Biochemist: Which surface does this nanobody cover? The target is a response regulatory domain-containing protein.

Target sequence: MPKILLVGQDVRLLGTRAAVLRKTRAQVNYCLGSQAVGRVKSERPDLVVLCHSLLEGEAESIADDIRKCCKTTKVLMVLSEAGTEFPLQDGKFDAICLSRPDRLIACAKGLLGGPLPHCVQGMKGNGEATLAP

Starting nanobody: QVQLVEYGGGSVQAGGYLRLSCVASGSTYDFYLMGWYRQAPGKERELVASILGEGHTKYADSVKGRFTISRDNAKNTVYLQMNSLKPEDTAVYYCAASVNGLLNNKYWGQGTQVTVSS

Backbone model:
């Protein structure tokens, strides 16, 4: 059974998002940002979901610490629907999405199920002529 | 089979402009994250700009204010308007696309050359 640790600053929102993420059939726990790295080390979740309610720079710092201690843990950054820009740092996050339930569920499933979109793998298996140019 | 095909590359003088487009074909995918990367000779490939299906964007600091990314979701097409081009913008530009916002499992185009001469 996959394990998800949901991390944020707003306890009410964490409860709501945990309920949404449980539709992936994962075991979902949540904590505050200050507890995240300790919880990852002790619980060894398959996926950490970092909410937009975290303080500026806090999500990036948590992701850095996870990369150092727990290389197999996937990291999803959840964006605010209100913003127009998103953070993107090389190697820090495995995925990003908006907080909308359908996006959150789809993105979490994609990370927990490995690299299996609903479509075939793209250019990796290109034994066939691509002919585009 | 997914193909990403870039259009609009070429040579321009500094201060000029180019508009790149990238069409994702294969018809079985809605790509949530699309973007542009570039690689200059002797350098690693770097992010230029990315855009989500809802229109949220990210730009490299070196191109902010000069480049604009946009997309047409109905056509699975992403665009890069490149204004005020500088010689340091010279690179091969690659289109990238990802399902479900995954950052490490992208489909890549073959690249298009952009050359900015002084």
């Amino acid at each position: 059974m996959p394990k998800i640790l949901l991390v944020g600053q707003d306890v009410r929102l964490l409860g709501t998002r945990a309920a949404v993420l449980r539709k992936t059939r994962a075991q979902v726990n949540y904590c505050l940002g200050s507890q995240a790295v300790g919880r990852v080390k002790s619980e060894r979740p398959d996926l950490v979901v970092l909410c937009h309610s975290l303080l500026e720079g806090e999500a990036e710092s948590i992701a850095d610490d996870i990369r150092k201690c727990c290389k197999t843990t996937k990291v999803l950054m959840v964006l605010s629907e209100a913003g127009t820009e998103f953070p993107l740092q090389d190697g820090k996050f495995d995925a990003i999405c908006l907080s909308r339930p359908d996006r959150l569920i789809a993105c979490a499933k994609g990370l927990l199920g490995g690299p299996l979109p609903h479509c075939v793998q793209g250019m990796k298996g290109n034994g066939e002529a691509t002919l585009a140019p | 089979q997914v193909q990403l095909v870039e259009y609009g590359g070429g040579s321009v003088q500094a201060g000029g402009y180019l508009r790149l487009s990238c069409v994702a074909s294969g018809s079985t995918y809605d790509f949530y994250l699309m973007g542009w990367y570039r690689q200059a000779p002797g350098k690693e490939r770097e992010l230029v700009a990315s855009i989500l299906g809802e229109g949220h964007t990210k730009y490299a600091d070196s191109v902010k204010g000069r480049f604009t990314i946009s997309r047409d979701n109905a056509k699975n097409t992403v665009y890069l308007q490149m204004n005020s081009l500088k010689p340091e913008d010279t690179a091969v530009y690659y289109c990238a696309a990802s399902v479900n916002g995954l950052l490490n499992n992208k489909y890549w185009g073959q690249g298009t050359q952009v050359t900015v001469s002084s």

Structural biologist: It covers a short strand, the neighbouring loops and part of a helix. Every structure and binding verdict here comes from computation, not experiment. Numbering runs sequentially along each chain, without an antibody scheme. Each variant is compared with the parent sequence, the best design so far.

Biochemist: Consider E54F in CDR2, where the glutamate rests against target L98 and forms salt bridges with R100 and R103. Does it raise, lower, or preserve predicted binding?

Structural biologist: Lowers it sharply, and no reliable binding pose emerges. Phenylalanine cannot pair with those arginines, which probably explains the loss.

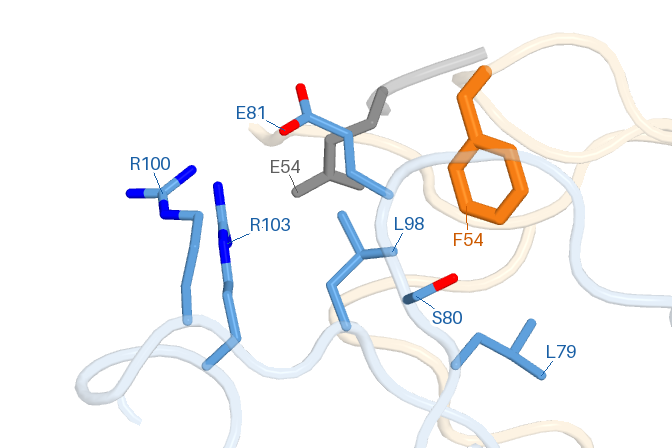
E54F beside target L98, R100 and R103, with the old side chain gray, the new one orange and target residues blue. Dashes in these pictures mark polar contacts in a single prediction; the text follows the consensus of the predictions, so the two can differ.

Biochemist: T28 in CDR1 has no lasting contact with the target. What is your verdict on T28V: a help, a hindrance, or neither?

Structural biologist: Neither, really, in the predictions. Valine finds no stable partner either, although the pose shifts and binder K64 pairs with target E85. The parent sequence stays.

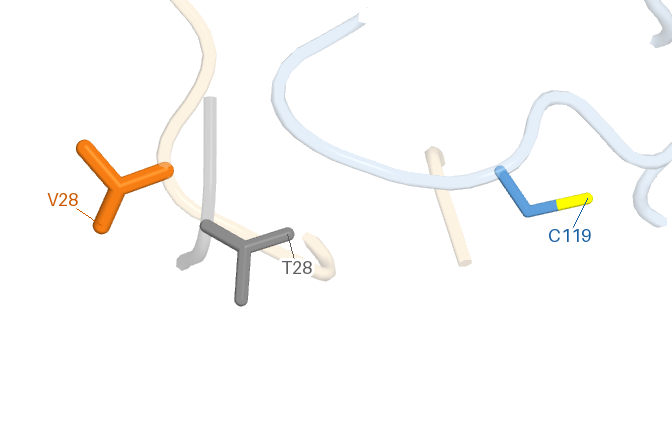
T28V with target C119.

Biochemist: S50 in CDR2 only grazes target F86 and L88. Does S50M sacrifice binding strength?

Structural biologist: No, predicted strength improves, and M50 joins the parent sequence. Methionine lies against both residues, probably filling a hydrophobic space that serine is too short and polar to occupy.

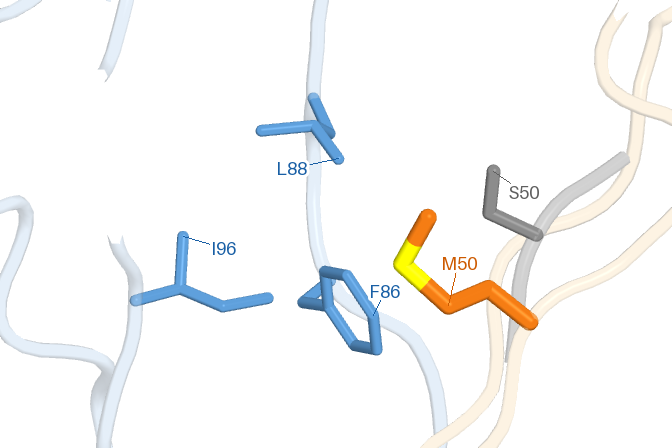
S50M with target F86, L88 and I96.

Biochemist: Y32 in CDR1 touches target C97 and R103 and hydrogen-bonds to the L98 backbone. Assume Y32W is introduced. Is binding predicted to drop?

Structural biologist: Yes, it is, so Y32 stays. Tryptophan contacts target I96, C97, L98 and R103 but lacks the hydrogen bond. Its bulk may also drive the accompanying shift in pose, which costs binder M50, L52 and H56 some packing.

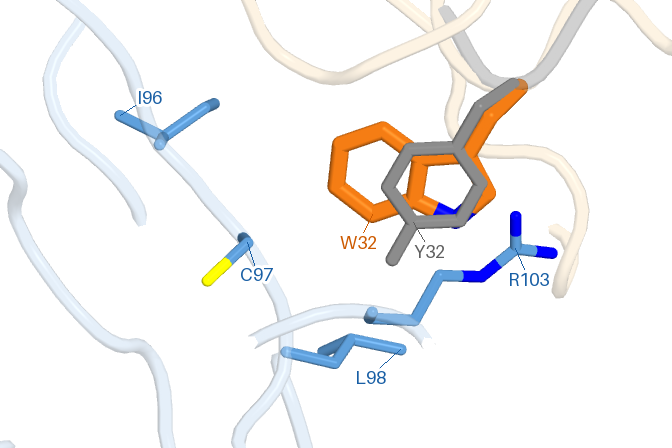
Y32W with target I96, C97, L98 and R103, the old binder laid onto the new pose.

Biochemist: Consider L102R in CDR3, where leucine sits against target G110 and L111. Does it raise, lower, or preserve predicted binding?

Structural biologist: Raises it, and R102 is carried forward. Arginine keeps the L111 contact and hydrogen-bonds to the target backbone at G110 and G114. Its long stem and polar tip seem to suit this helix end. The pose also shifts, bringing binder Y32 and N100 against target C107.

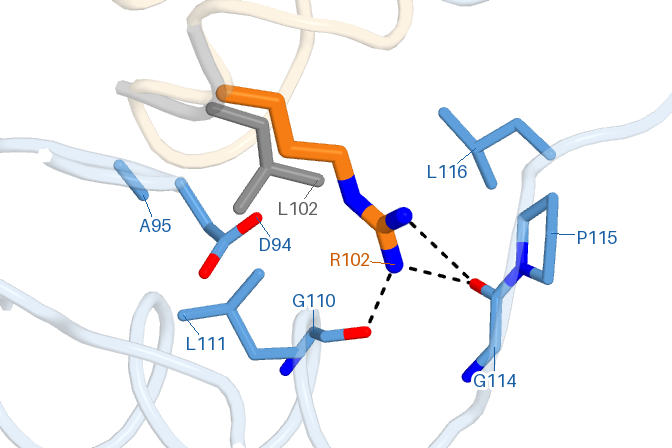
L102R with target G110, L111 and G114.

Biochemist: L52 in CDR2 nestles against target F86 and I96. Is L52F a help, a hindrance, or neither?

Structural biologist: A predicted hindrance, so leucine stays. The ring meets target L79, I96 and L98, but binder T57 loses its backbone hydrogen bonds to target T84 and F86. The extra bulk may push the two backbones apart.

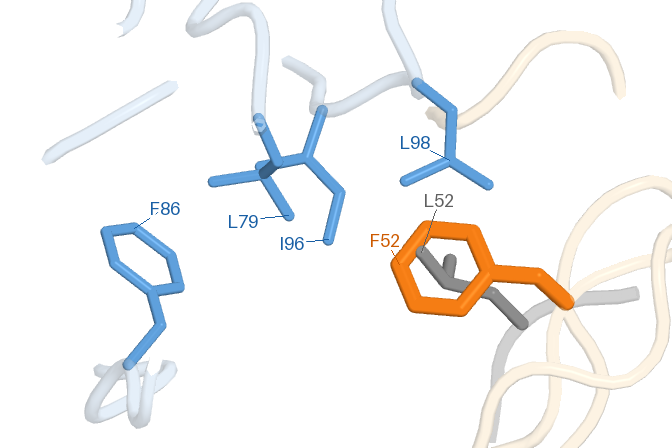
L52F with target L79, F86, I96 and L98.

Biochemist: H56 in CDR2 hydrogen-bonds to the target's G83 backbone and touches T84, F86 and L98. Does H56Y sacrifice binding strength?

Structural biologist: No, predicted strength is roughly preserved. Tyrosine contacts target L79, E81, G83 and L98, perhaps offsetting its missing hydrogen bond and the contacts lost by binder L52 and T57. The parent sequence keeps histidine.

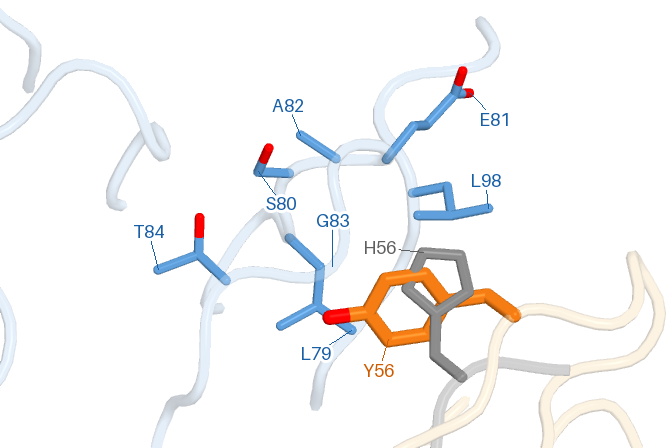
H56Y with target L79, E81, G83 and L98.

Biochemist: Binder Y32 now touches target C97, R103 and C107, and still bonds to the L98 backbone. Assume Y32R is introduced. Is binding predicted to drop?

Structural biologist: Yes, steeply, leaving no trustworthy pose, so tyrosine stays. Arginine removes the ring and would put positive charge near target R103, and either could be responsible.

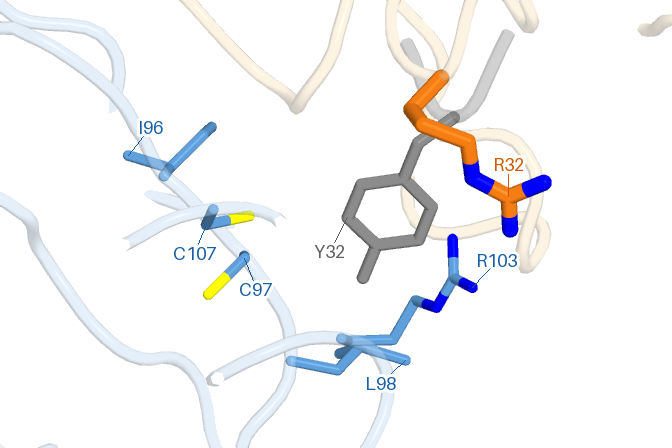
Y32R with target C97, L98, R103 and C107.

Biochemist: Consider Y107N in CDR3. The tyrosine lies against target L116, H118 and C119 and hydrogen-bonds to the P117 backbone. Does the mutation raise, lower, or preserve predicted binding?

Structural biologist: Lowers it, so it is not kept. Asparagine makes no lasting contact, the pose moves, and binder D30 loses its salt bridge to target R103. Losing the ring's broad surface may be the cause.

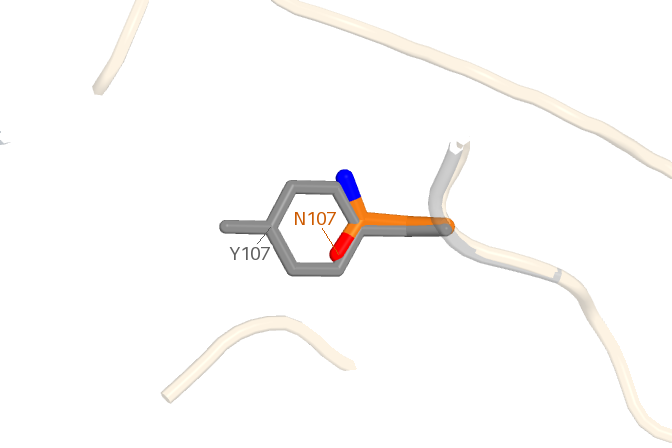
Y107N, with the old binder laid onto the new pose and no target residue close enough to draw.

Biochemist: Y59 in CDR2 brushes target E85, K106 in CDR3 shares a backbone hydrogen bond with target V120, and Y107 has the contacts just described. What is your verdict on Y59V, K106P and Y107F together: a help, a hindrance, or neither?

Structural biologist: A help, by prediction, and all three enter the parent sequence. V59 and P106 have no stable contacts, and F107 only skims target V120. In the shifted pose, binder L33 reaches target I96, while binder K58 and N105 lose contacts. These changes don't readily explain the gain, and no single mutation can take the credit.

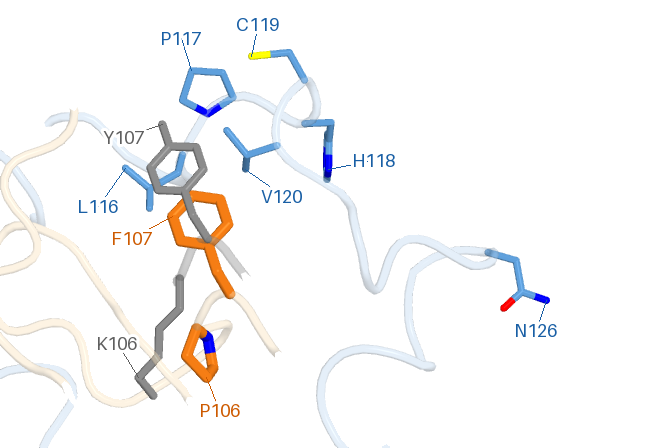
Y107F and K106P with target L116, P117, H118, C119 and V120.

Biochemist: Binder R102 now bonds to the target's G110 backbone and leans on L111. Does R102I sacrifice binding strength?

Structural biologist: Yes, much of the predicted strength is sacrificed, so arginine stays. Isoleucine touches both residues, but its side chain cannot donate a hydrogen bond. The pose shifts, and binder Y32 and N100 leave target C107. Since leucine also trails arginine, the polar tip probably matters.

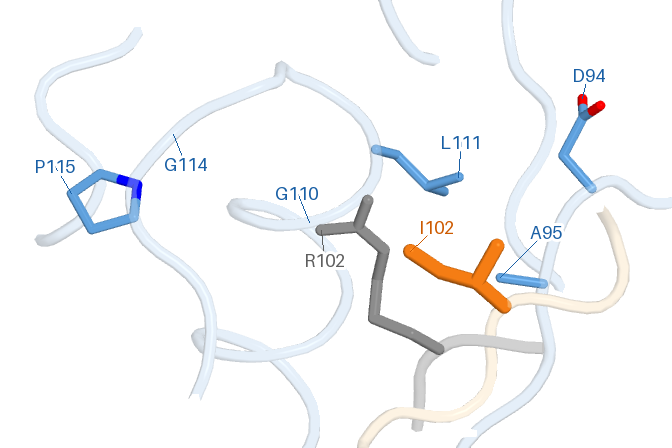
R102I with target G110, L111 and G114.

Biochemist: K58 in CDR2 rests on target F86. Assume K58M is introduced. Is binding predicted to drop?

Structural biologist: Yes, predicted to drop, and lysine stays. Methionine reaches target L88 as well as F86, but the pose moves. Binder M50 and L103 lose L88, and binder K64 loses its salt bridge to target E85. The new side chain may displace better-placed neighbours.

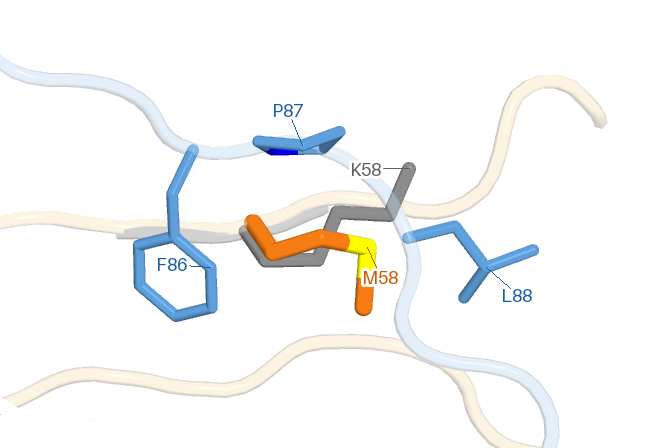
K58M with target F86, P87 and L88.

Biochemist: Consider G101V in CDR3, where glycine makes a backbone-to-backbone hydrogen bond with target I96. Does it raise, lower, or preserve predicted binding?

Structural biologist: Lowers it greatly, with no dependable pose. Valine probably cannot fit so close to the strand, or cannot adopt the backbone shape needed. Glycine stays.

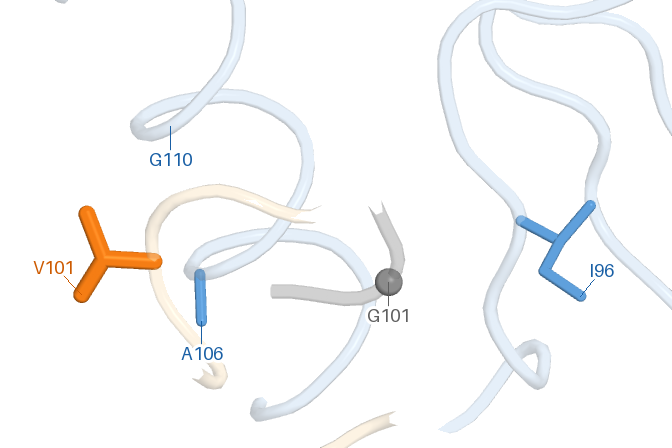
G101V laid onto the earlier design's pose, with target I96, A106 and G110.

Biochemist: L103 in CDR3 sits among target L88, F93, D94, A95 and I96, pairing its backbone with that of D94. Is L103F a help, a hindrance, or neither?

Structural biologist: A large predicted hindrance, so leucine stays. Phenylalanine keeps the hydrogen bond and most neighbours, but the pose shifts and binder L33 and L52 lose target I96. The ring seems too large to fit without disturbing packing elsewhere.

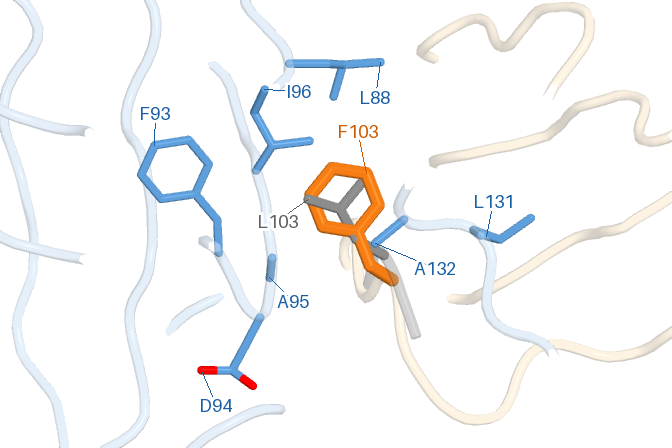
L103F with target L88, F93, D94, A95 and I96.

Biochemist: M50 in CDR2 presses against target F86 and L88. Does M50S sacrifice binding strength?

Structural biologist: Yes, predicted strength falls heavily, and methionine stays. Serine scarcely reaches F86, and binder L33 and L52 also lose contacts. This reversal supports the idea that methionine fills a hydrophobic gap.

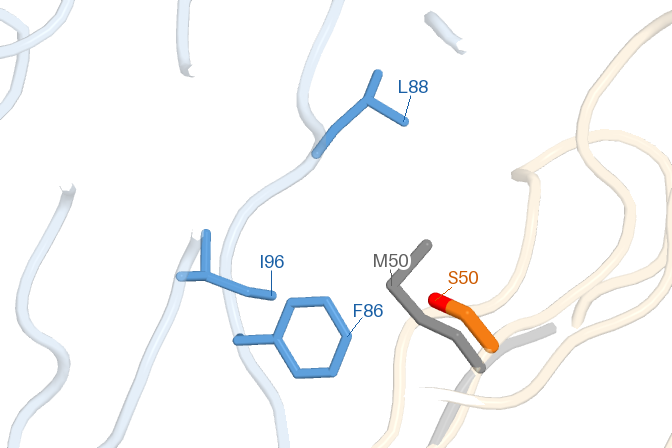
M50S with target F86, L88 and I96.

Biochemist: Which design comes out best overall?

Structural biologist: The one carrying S50M, Y59V, L102R, K106P and Y107F. It is predicted to bind far better than the starting nanobody, with a confidently modelled interface.

Final sequence: QVQLVEYGGGSVQAGGYLRLSCVASGSTYDFYLMGWYRQAPGKERELVAMILGEGHTKVADSVKGRFTISRDNAKNTVYLQMNSLKPEDTAVYYCAASVNGRLNNPFWGQGTQVTVSS

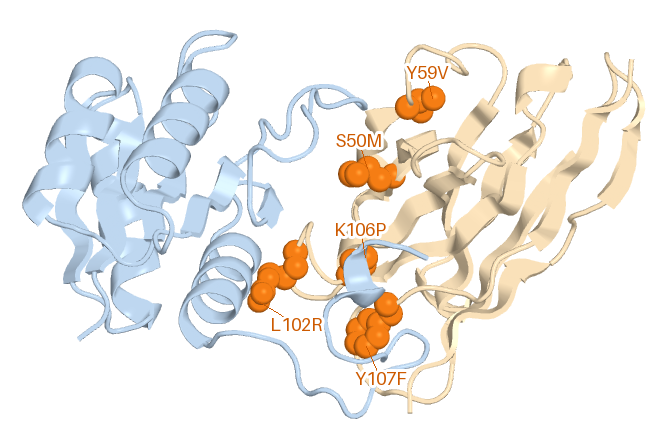
The whole final complex, with the target pale blue, the binder pale orange and side chains that differ from the start as orange spheres.

Biochemist: What does this target want from a binder?

Structural biologist: The predictions favor well-fitted aliphatic side chains over target F86, L88 and I96: methionine at binder position 50 and leucines at 52 and 103. Backbone hydrogen bonds from binder T57, G101 and L103 appear to hold that packing in place.

Around it, they favor E54 facing target R100 and R103, Y32 supplying both a ring and a hydrogen bond, R102 reaching the target's G110 backbone, and lysine over methionine at 58. Binder position 28 tolerates valine and 56 tolerates tyrosine, while the mutations at 59, 106 and 107 are supported only as a set.

They argue against bulkier aromatics at binder positions 32, 52 and 103, arginine at 32, serine at 50, valine at 101, and trading the charged partners at 54 or 102 for hydrophobic side chains.